Side-chain replacements in a minibinder against a viral tail protein

The target was a tail protein from a viral metagenome, possibly a single domain of it.

Target sequence: MASPTFSKAGVTTLTFSDGESFPITRTDSKRQLRGIAMGGSIKILTLSSNQEQYIDLIFNQLTSTDITNIKAFLDDANINWSANTFTYTDSESNTFTVRFWNDALIYNRIFLNLYAVSIRLRVET

Starting binder sequence: SEDEEEQALFEALLKEMGREAFSREMNRLIAEYLGGNPNPSVEEYFAAARAAFLQILEAFRRRKRAQ

This is the structural model for those sequences.
């Protein structure tokens, strides 16, 4: 099993080496768009004629360094939180073109140097 | 200090248990705390993860005390 990653050309790849990904892919038949400005200019999603797809990830064994690296990835100008797409590769080597879809990075310190993170991705096709 | 003792305790736990076994036990206990809920909220997940960790840590503390 491979470590899941977030990647984009010209951006340092984010690798989740210690945690297992728990992706939950949900098909939302409601075509409601949440147009949320994150970190600057907004590009409103074009609603799918049929479905919107989301992947929900929870990692529960991250270090403080992992949190810093996630923030650095999101802050990279080529990502800029929800503004640009990137590639999510899961532990089975499936790839998805996605955007970060939380309003903020949501993480919880369980213990010293042990964090849980919840990440929602929107699948772009 | 307390922070140094707690970090040393967690590091000792990981060293004795192994990262893979710790991960399996965390995920097992999280599932138990969630009670089979197929769609837990983020808050429910975080609470389950905290409870799972504290349970593992407490079991480790008891074992070390008995030695």
């Amino acid at each position: 099993m491979a470590s899941p990653t977030f990647s984009k050309a010209g951006v340092t790849t984010l690798t989740f080496s210690d945690g297992e990904s728990f992706p939950i892919t949900r098909t939302d038949s409601k075509r409601q768009l949440r147009g949320i400005a994150m970190g600057g200019s907004i590009k409103i999603l074009t609603l799918s004629s049929n479905q919107e797809q989301y992947i929900d990830l929870i990692f529960n064994q991250l270090t403080s360094t992992d949190i810093t690296n996630i923030k650095a990835f999101l802050d990279d100008a080529n990502i800029n939180w929800s503004a640009n797409t990137f590639t999510y590769t899961d532990s089975e080597s499936n790839t998805f073109t996605v955007r970060f879809w939380n309003d903020a990075l949501i993480y919880n310190r369980i213990f010293l140097n042990l964090y849980a993170v919840s990440i929602r991705l929107r699948v772009e096709t | 200090s307390e922070d140094e003792e707690e970090q040393a305790l967690f590091e000792a736990l990981l060293k004795e248990m192994g990262r893979e076994a710790f991960s399996r036990e965390m995920n097992r206990l999280i599932a138990e705390y969630l009670g089979g809920n197929p769609n837990p909220s983020v808050e429910e997940y975080f609470a389950a993860a905290r409870a799972a960790f504290l349970q593992i840590l407490e079991a480790f503390r008891r074992r070390k005390r008995a030695q």

All structures and effects on binding described here were computed rather than measured, and they may be mistaken.

1. The first variant was E6F+F46M. Binder Glu6, in helix 1, lay against target Phe111, while Phe46, in helix 3, covered target Ile106, Tyr107, Asn108, Ala116 and Val117. The pair was predicted to be very harmful, and the starting design remained the running best. No reliable complex emerged. Flexible methionine may have been a poor substitute for a flat ring, but the two replacements could not be judged separately.

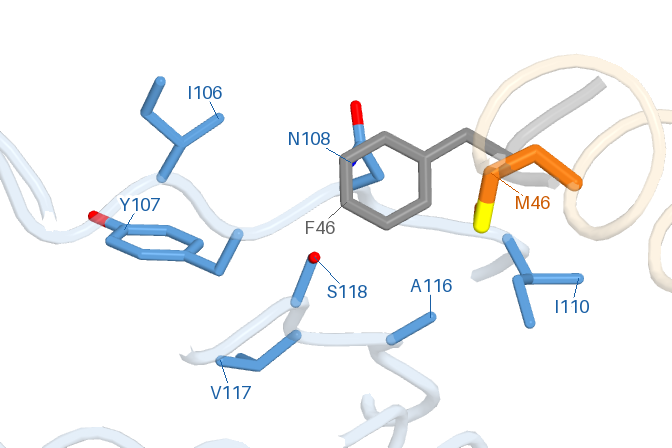
F46M beside target Ile106, Tyr107, Asn108 and Ala116, with the old side chain gray, the new one orange and target residues blue. The close-ups each come from a single predicted structure, whose polar contacts are dashed; the text counts only contacts that most of the models share.

2. F46H changed only the binder ring that rested on target Ile106 through Asn108, Ala116 and Val117. This variant was expected to be a weaker binder and was dropped. Its placement on the target was uncertain. Histidine is aromatic, but is probably too small and polar to cover this partly nonpolar patch as phenylalanine did.

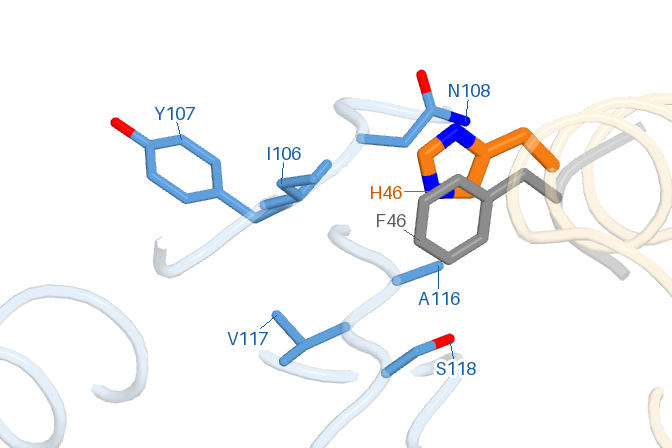
F46H with target Ile106, Tyr107, Asn108 and Ala116.

3. F53V replaced another helix 3 phenylalanine, which met target Ile110, Phe111 and Leu114. It was expected to reduce affinity and was not kept. The model gave no dependable binding arrangement. Valine preserved the hydrophobic character, so the size and shape of the ring probably mattered too.

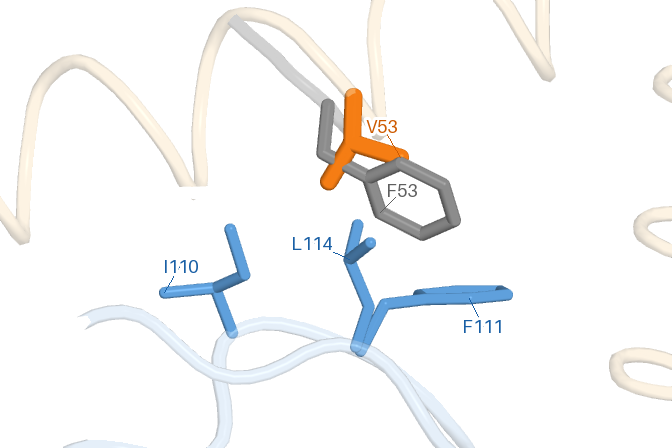
F53V with target Ile110, Phe111 and Leu114.

4. E6D shortened the acidic binder residue lying against target Phe111. The replacement was predicted to be harmless but brought no gain, so Glu6 stayed. Asp6 still reached Phe111, suggesting that this contact did not depend on the extra methylene.

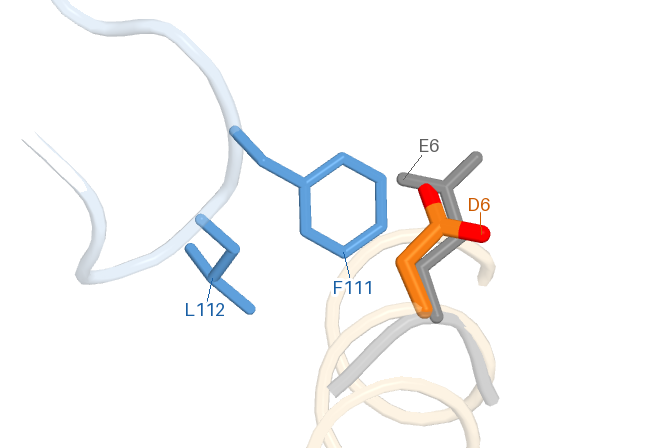
E6D with target Phe111 and Leu112.

5. D3E lengthened an acidic residue near the binder's amino terminus, where Asp3 grazed target Leu112. Predicted affinity was essentially unchanged, and the variant was set aside. Glu3 made the same marginal contact, and neither carboxylate seemed to offer much to a leucine.

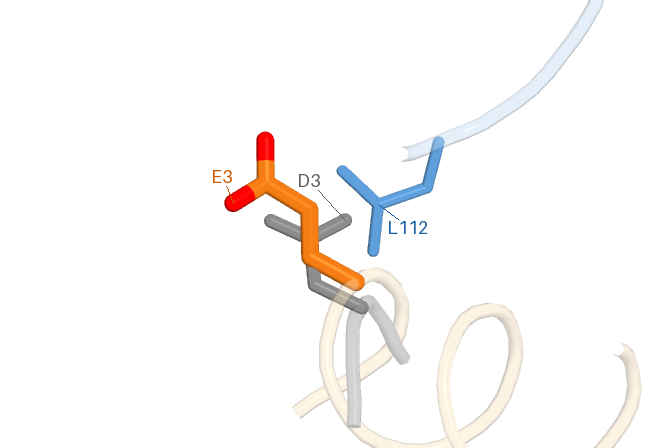
D3E with target Leu112.

6. R50K+L57F altered helix 3, where binder Arg50 brushed target Arg109 and Ile110, and Leu57 leaned on target Phe111. The variant was expected to be a stronger binder and became the running best. Lys50 remained peripheral, and Phe57 kept the contact with Phe111. Pairing two aromatic rings was a plausible source of the gain, although neither replacement was tested alone.

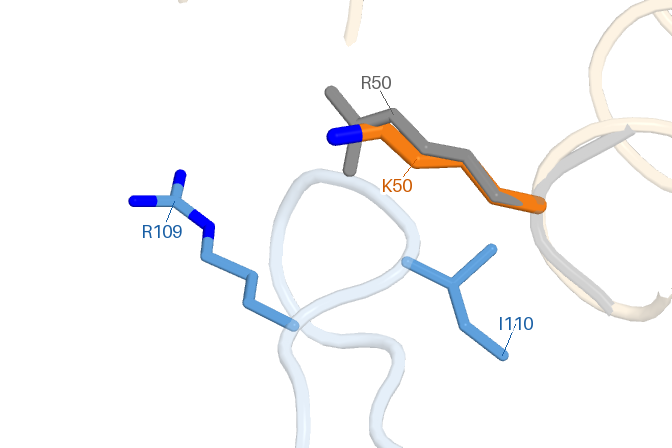
R50K with target Arg109 and Ile110.

7. L14R introduced a charge in helix 1, at a binder leucine that had no persistent contact with the target. It was predicted to be harmless, with no advantage over the running best, and was not retained. Arg14 only skimmed target Leu114, and its charge could probably stay in solvent.

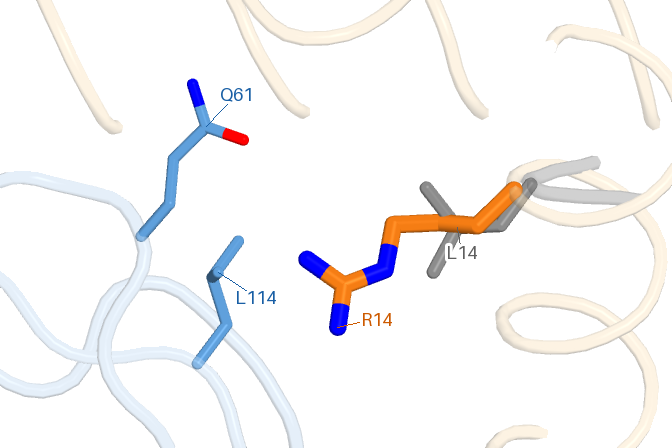
L14R with target Gln61 and Leu114.

8. A49M enlarged a helix 3 alanine that sat against target Ile110. A large reduction in affinity was expected, and the alanine was kept. Met49 reached target Asn60 and Ala116 as well as Ile110, but binder Phe46 lost its hold on target Ile106 and Tyr107. The longer side chain apparently crowded a close-fitting spot, gaining contacts at its neighbor's expense.

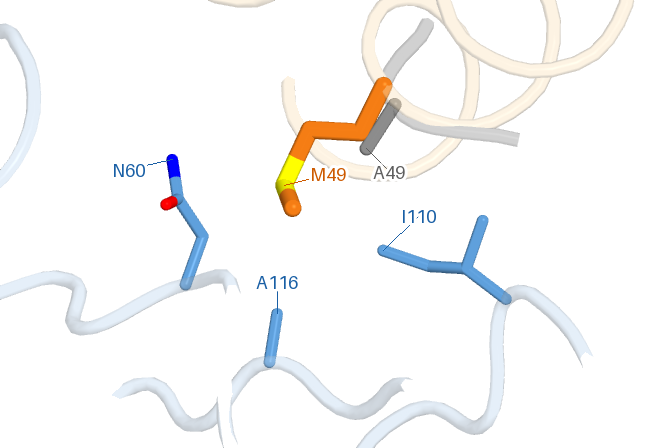
A49M with target Asn60, Ile110 and Ala116.

9. A49V+F53G changed two binder residues one helical turn apart. Both had touched target Ile110, and Phe53 also met Phe111 and Leu114. The combination was expected to be a much weaker binder and was discarded. The complex could not be modelled with confidence. Glycine removed the ring altogether and valine added branching in a tight space, so either could have contributed.

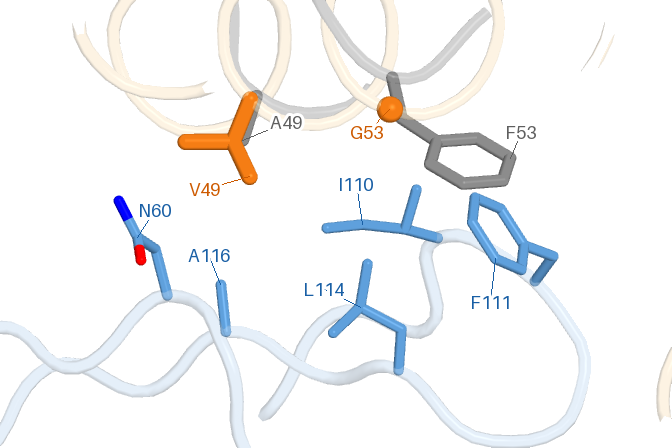
A49V+F53G with target Asn60, Ile110, Phe111, Leu114 and Ala116.

10. F46K put lysine in place of the binder ring spanning target Ile106 through Asn108, Ala116 and Val117. This was predicted to be very harmful, and Phe46 stayed. No trustworthy pose was found. Lysine lacks a broad nonpolar face, and burying its charge against this patch would probably be costly.

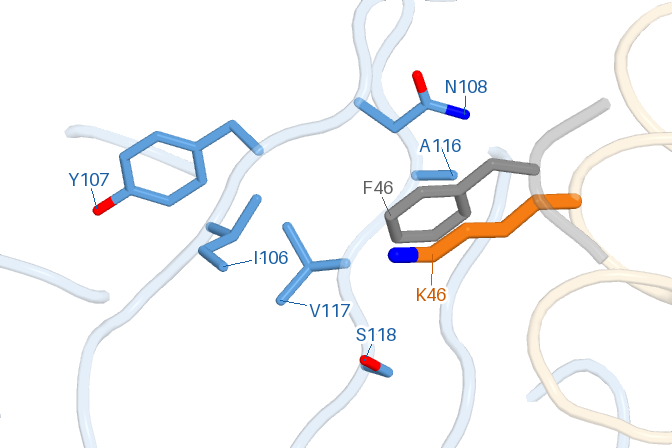
F46K with target Ile106, Tyr107, Asn108 and Ala116.

11. Y45L replaced a helix 3 tyrosine that contacted target Ile58 and Asn60 and formed a hydrogen bond with the latter. The replacement was expected to reduce affinity and was left out. Leu45 kept Ile58 but lost Asn60. New contacts from binder Ile30 to target Asn60, and from binder Phe46 to target Ser118, did not compensate. Tyrosine probably suited this mixed surface by offering both a ring and a hydroxyl.

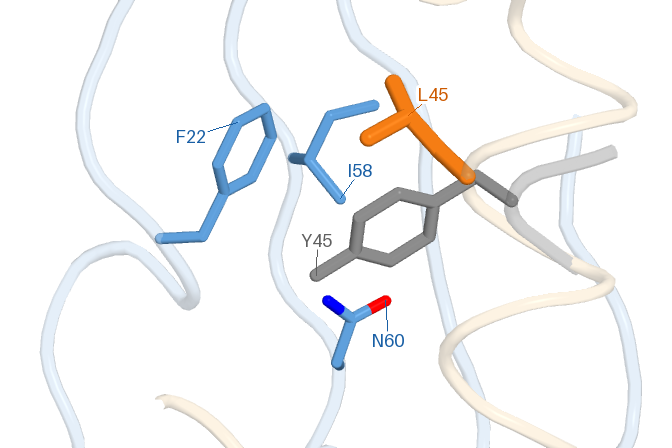
Y45L with target Phe22, Ile58 and Asn60.

12. F46T+F53T exchanged the binder rings facing the target's Ile106 to Asn108 stretch and its Ile110, Phe111 and Leu114 cluster. A much weaker binder was expected, and the running best stood. The docking was again unreliable. Small, polar threonines presumably left both patches poorly covered, in keeping with the earlier single replacements at these positions.

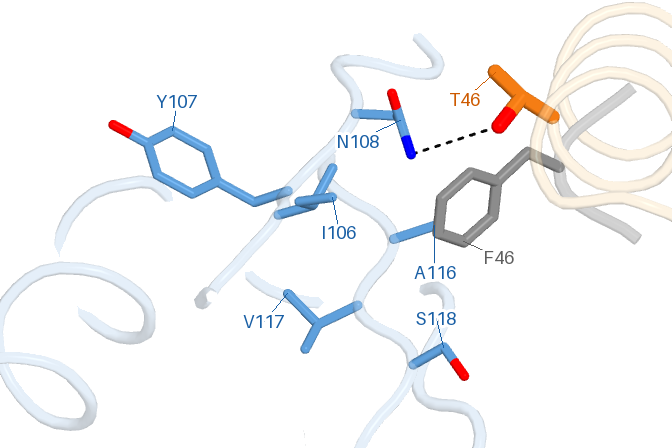
F46T with target Ile106, Tyr107, Asn108 and Ala116.

13. P40F changed a proline in the binder loop before helix 3, which had made no lasting contact with the target. It was predicted to be helpful and joined the running best. Phe40 settled against target Phe22. The gain probably came from extending the interface to an available aromatic side chain, although removing proline may also have relaxed the loop.

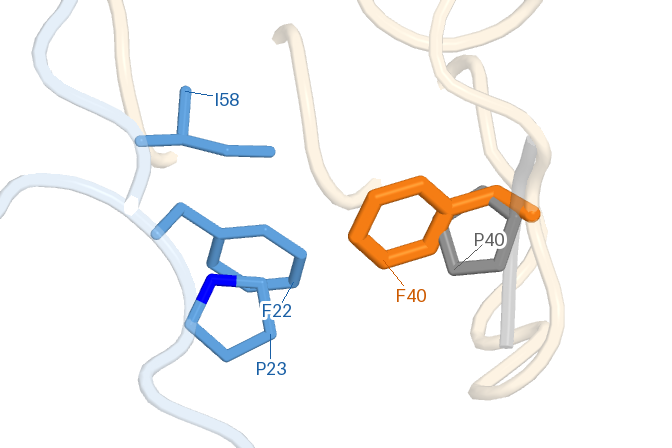
P40F with target Phe22, Pro23 and Ile58.

14. F53L placed leucine at the binder position resting on target Ile110, Phe111 and Leu114. The variant was expected to reduce affinity sharply and was abandoned. It yielded no well-defined complex. Like valine, leucine seemed unable to reproduce the fit of the flat ring, although the models did not explain why the larger of the two fared worse.

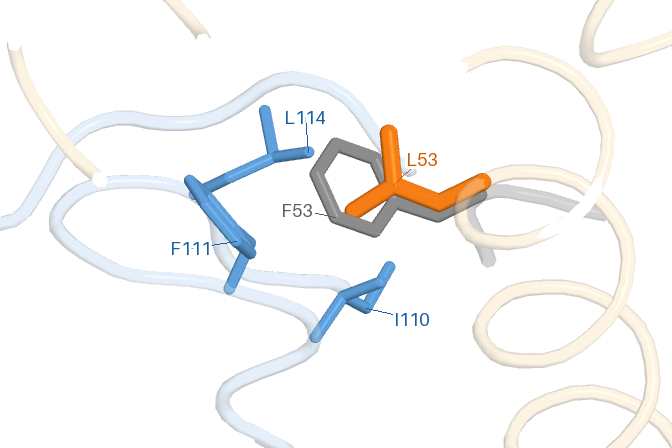
F53L with target Ile110, Phe111 and Leu114.

15. A49P replaced the binder alanine next to target Ile110. Proline was predicted to be very harmful here and was not adopted. The binding geometry was left unresolved. Proline cannot donate a backbone hydrogen bond and probably distorted helix 3 between Phe46 and Phe53.

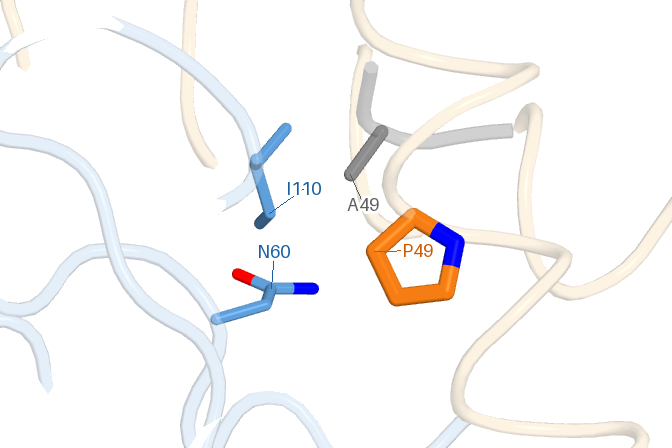
A49P with target Asn60 and Ile110.

16. I30K+F53Y changed binder Ile30, in helix 2, which lightly touched target Asn60, and Phe53, which sat on target Ile110, Phe111 and Leu114. This variant was expected to be a far weaker binder and was rejected. The binder shifted on the target. Lys30 formed hydrogen bonds with target Asn60 and Gln61. Tyr53 left Ile110 and bonded to target Asn113 and the backbone of Leu112, while binder Arg19 gained a salt bridge to target Asp66. Binder Phe10 moved from target Phe111 and Leu114 to Thr63 and Asn113, and binder Ser23 lost its hydrogen bond to target Gln61. The added polar interactions apparently did not repay the lost hydrophobic packing, though the cost could not be assigned to either replacement.

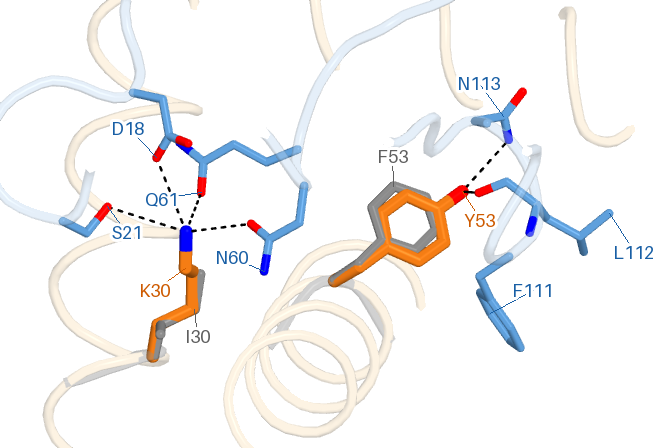
I30K+F53Y with target Asn60, Gln61, Phe111, Leu112 and Asn113, the old binder laid onto the new pose.

17. M26W enlarged a helix 2 methionine that only just reached target Gln61 and Ile110. It was expected to enhance affinity and was carried forward. Trp26 lay against target Asn60, Gln61, Ile110 and Leu114. Binder Arg19 gained packing and a backbone hydrogen bond with target Gln61, and binder Asn27 bonded to target Ser21. Binder Tyr45 and Ala49 gave up their packing against target Asn60 and Ile110, respectively. The broad indole probably filled space that methionine had left open between polar and nonpolar target residues.

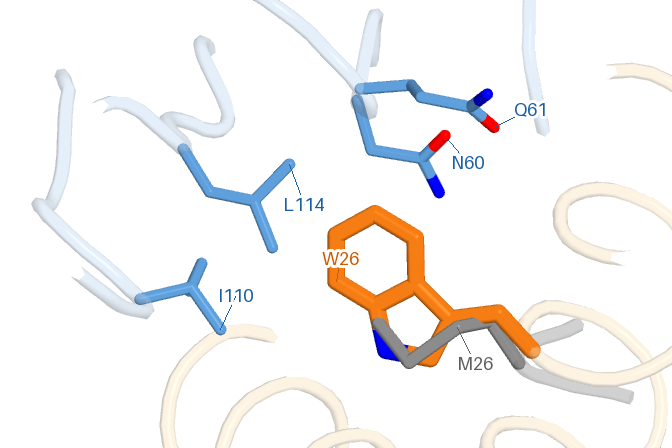
M26W with target Asn60, Gln61, Ile110 and Leu114.

18. F10R+L14F altered helix 1, where binder Phe10 rested on target Phe111 and Leu114, and Leu14 had no stable partner on the target. The predicted effect was very harmful, and neither replacement was kept. Arg10 still met Phe111 and formed a hydrogen bond to the backbone of target Leu112, but it lost Leu114, which Phe14 merely brushed. Binder Asp3 and Arg19 also lost contacts with target Leu112 and Gln61, respectively. Since position 14 had tolerated arginine, loss of the Phe10 ring was the likelier cause, though it was not isolated.

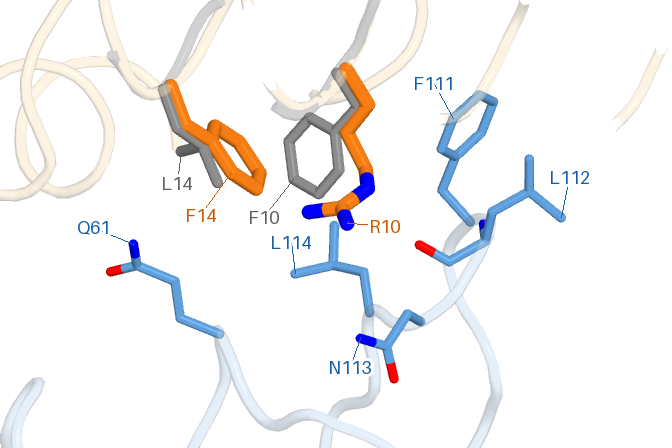
F10R+L14F with target Gln61, Phe111, Leu112 and Leu114.

19. Q7L replaced a helix 1 glutamine lying against target Leu112. The variant was predicted to be harmless but no better, so Gln7 remained. Leu7 kept the contact, and binder Ala49 regained target Ile110. Added hydrophobicity may have counted for little at the edge of the interface.

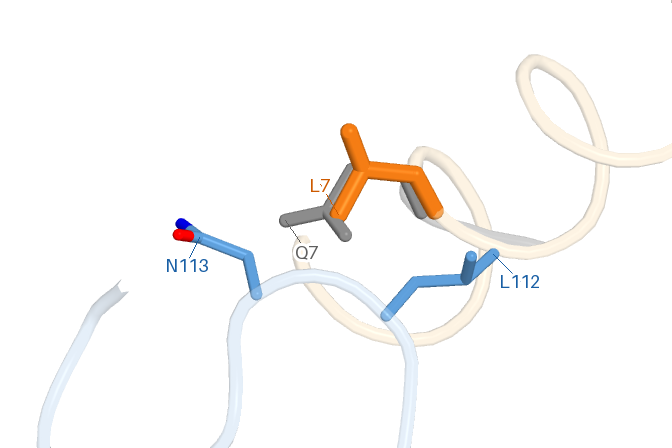
Q7L with target Leu112 and Asn113.

The best design overall carried M26W+P40F+R50K+L57F. It was expected to be a much stronger binder than the starting design, and its interface was modelled with confidence.

Final binder sequence: SEDEEEQALFEALLKEMGREAFSREWNRLIAEYLGGNPNFSVEEYFAAAKAAFLQIFEAFRRRKRAQ

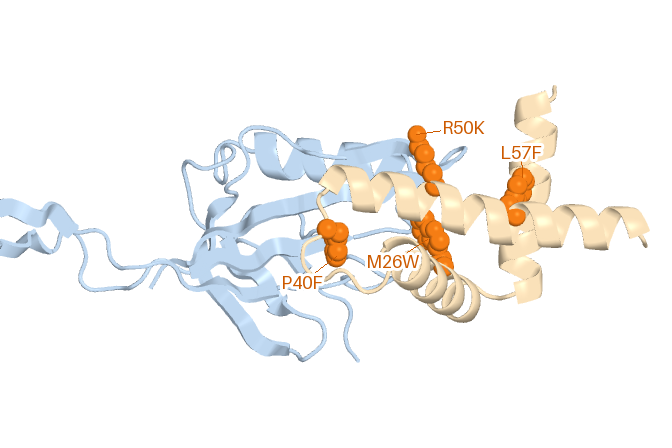
The whole final complex, with the target pale blue, the binder pale orange and the side chains that differ from the start as orange spheres.

The predictions favored a binder that covered this target's hydrophobic patches with aromatic rings. Binder Phe46 lay over target Ile106, Tyr107, Asn108 and Ala116, and Phe53 over target Ile110, Phe111 and Leu114, with every variant that replaced either faring worse. Binder Phe10 and Phe57 added rings around target Phe111, though the evidence for each came from paired replacements. Single replacements supported tryptophan at binder position 26, bridging target Asn60, Gln61, Ile110 and Leu114, and phenylalanine at position 40, which in the final model met target Phe22 and Ile58.

Polar groups were favored where they accompanied this packing. Binder Tyr45 combined a ring against target Phe22 and Ile58 with a hydrogen bond to Asn60. Binder Arg19, Ser23 and Asn27, none of which was varied, supplied hydrogen bonds to target Gln61, Asn60 and Ser21, and Arg19 formed a salt bridge with target Asp18. Position 49 was best left as a small, helix-forming alanine, whereas the single replacements at positions 3, 6, 7 and 14 mattered little. The predictions argued against smaller or more polar side chains at positions 46 and 53, bulk or proline at 49, and new hydrogen bonds gained at the expense of hydrophobic packing.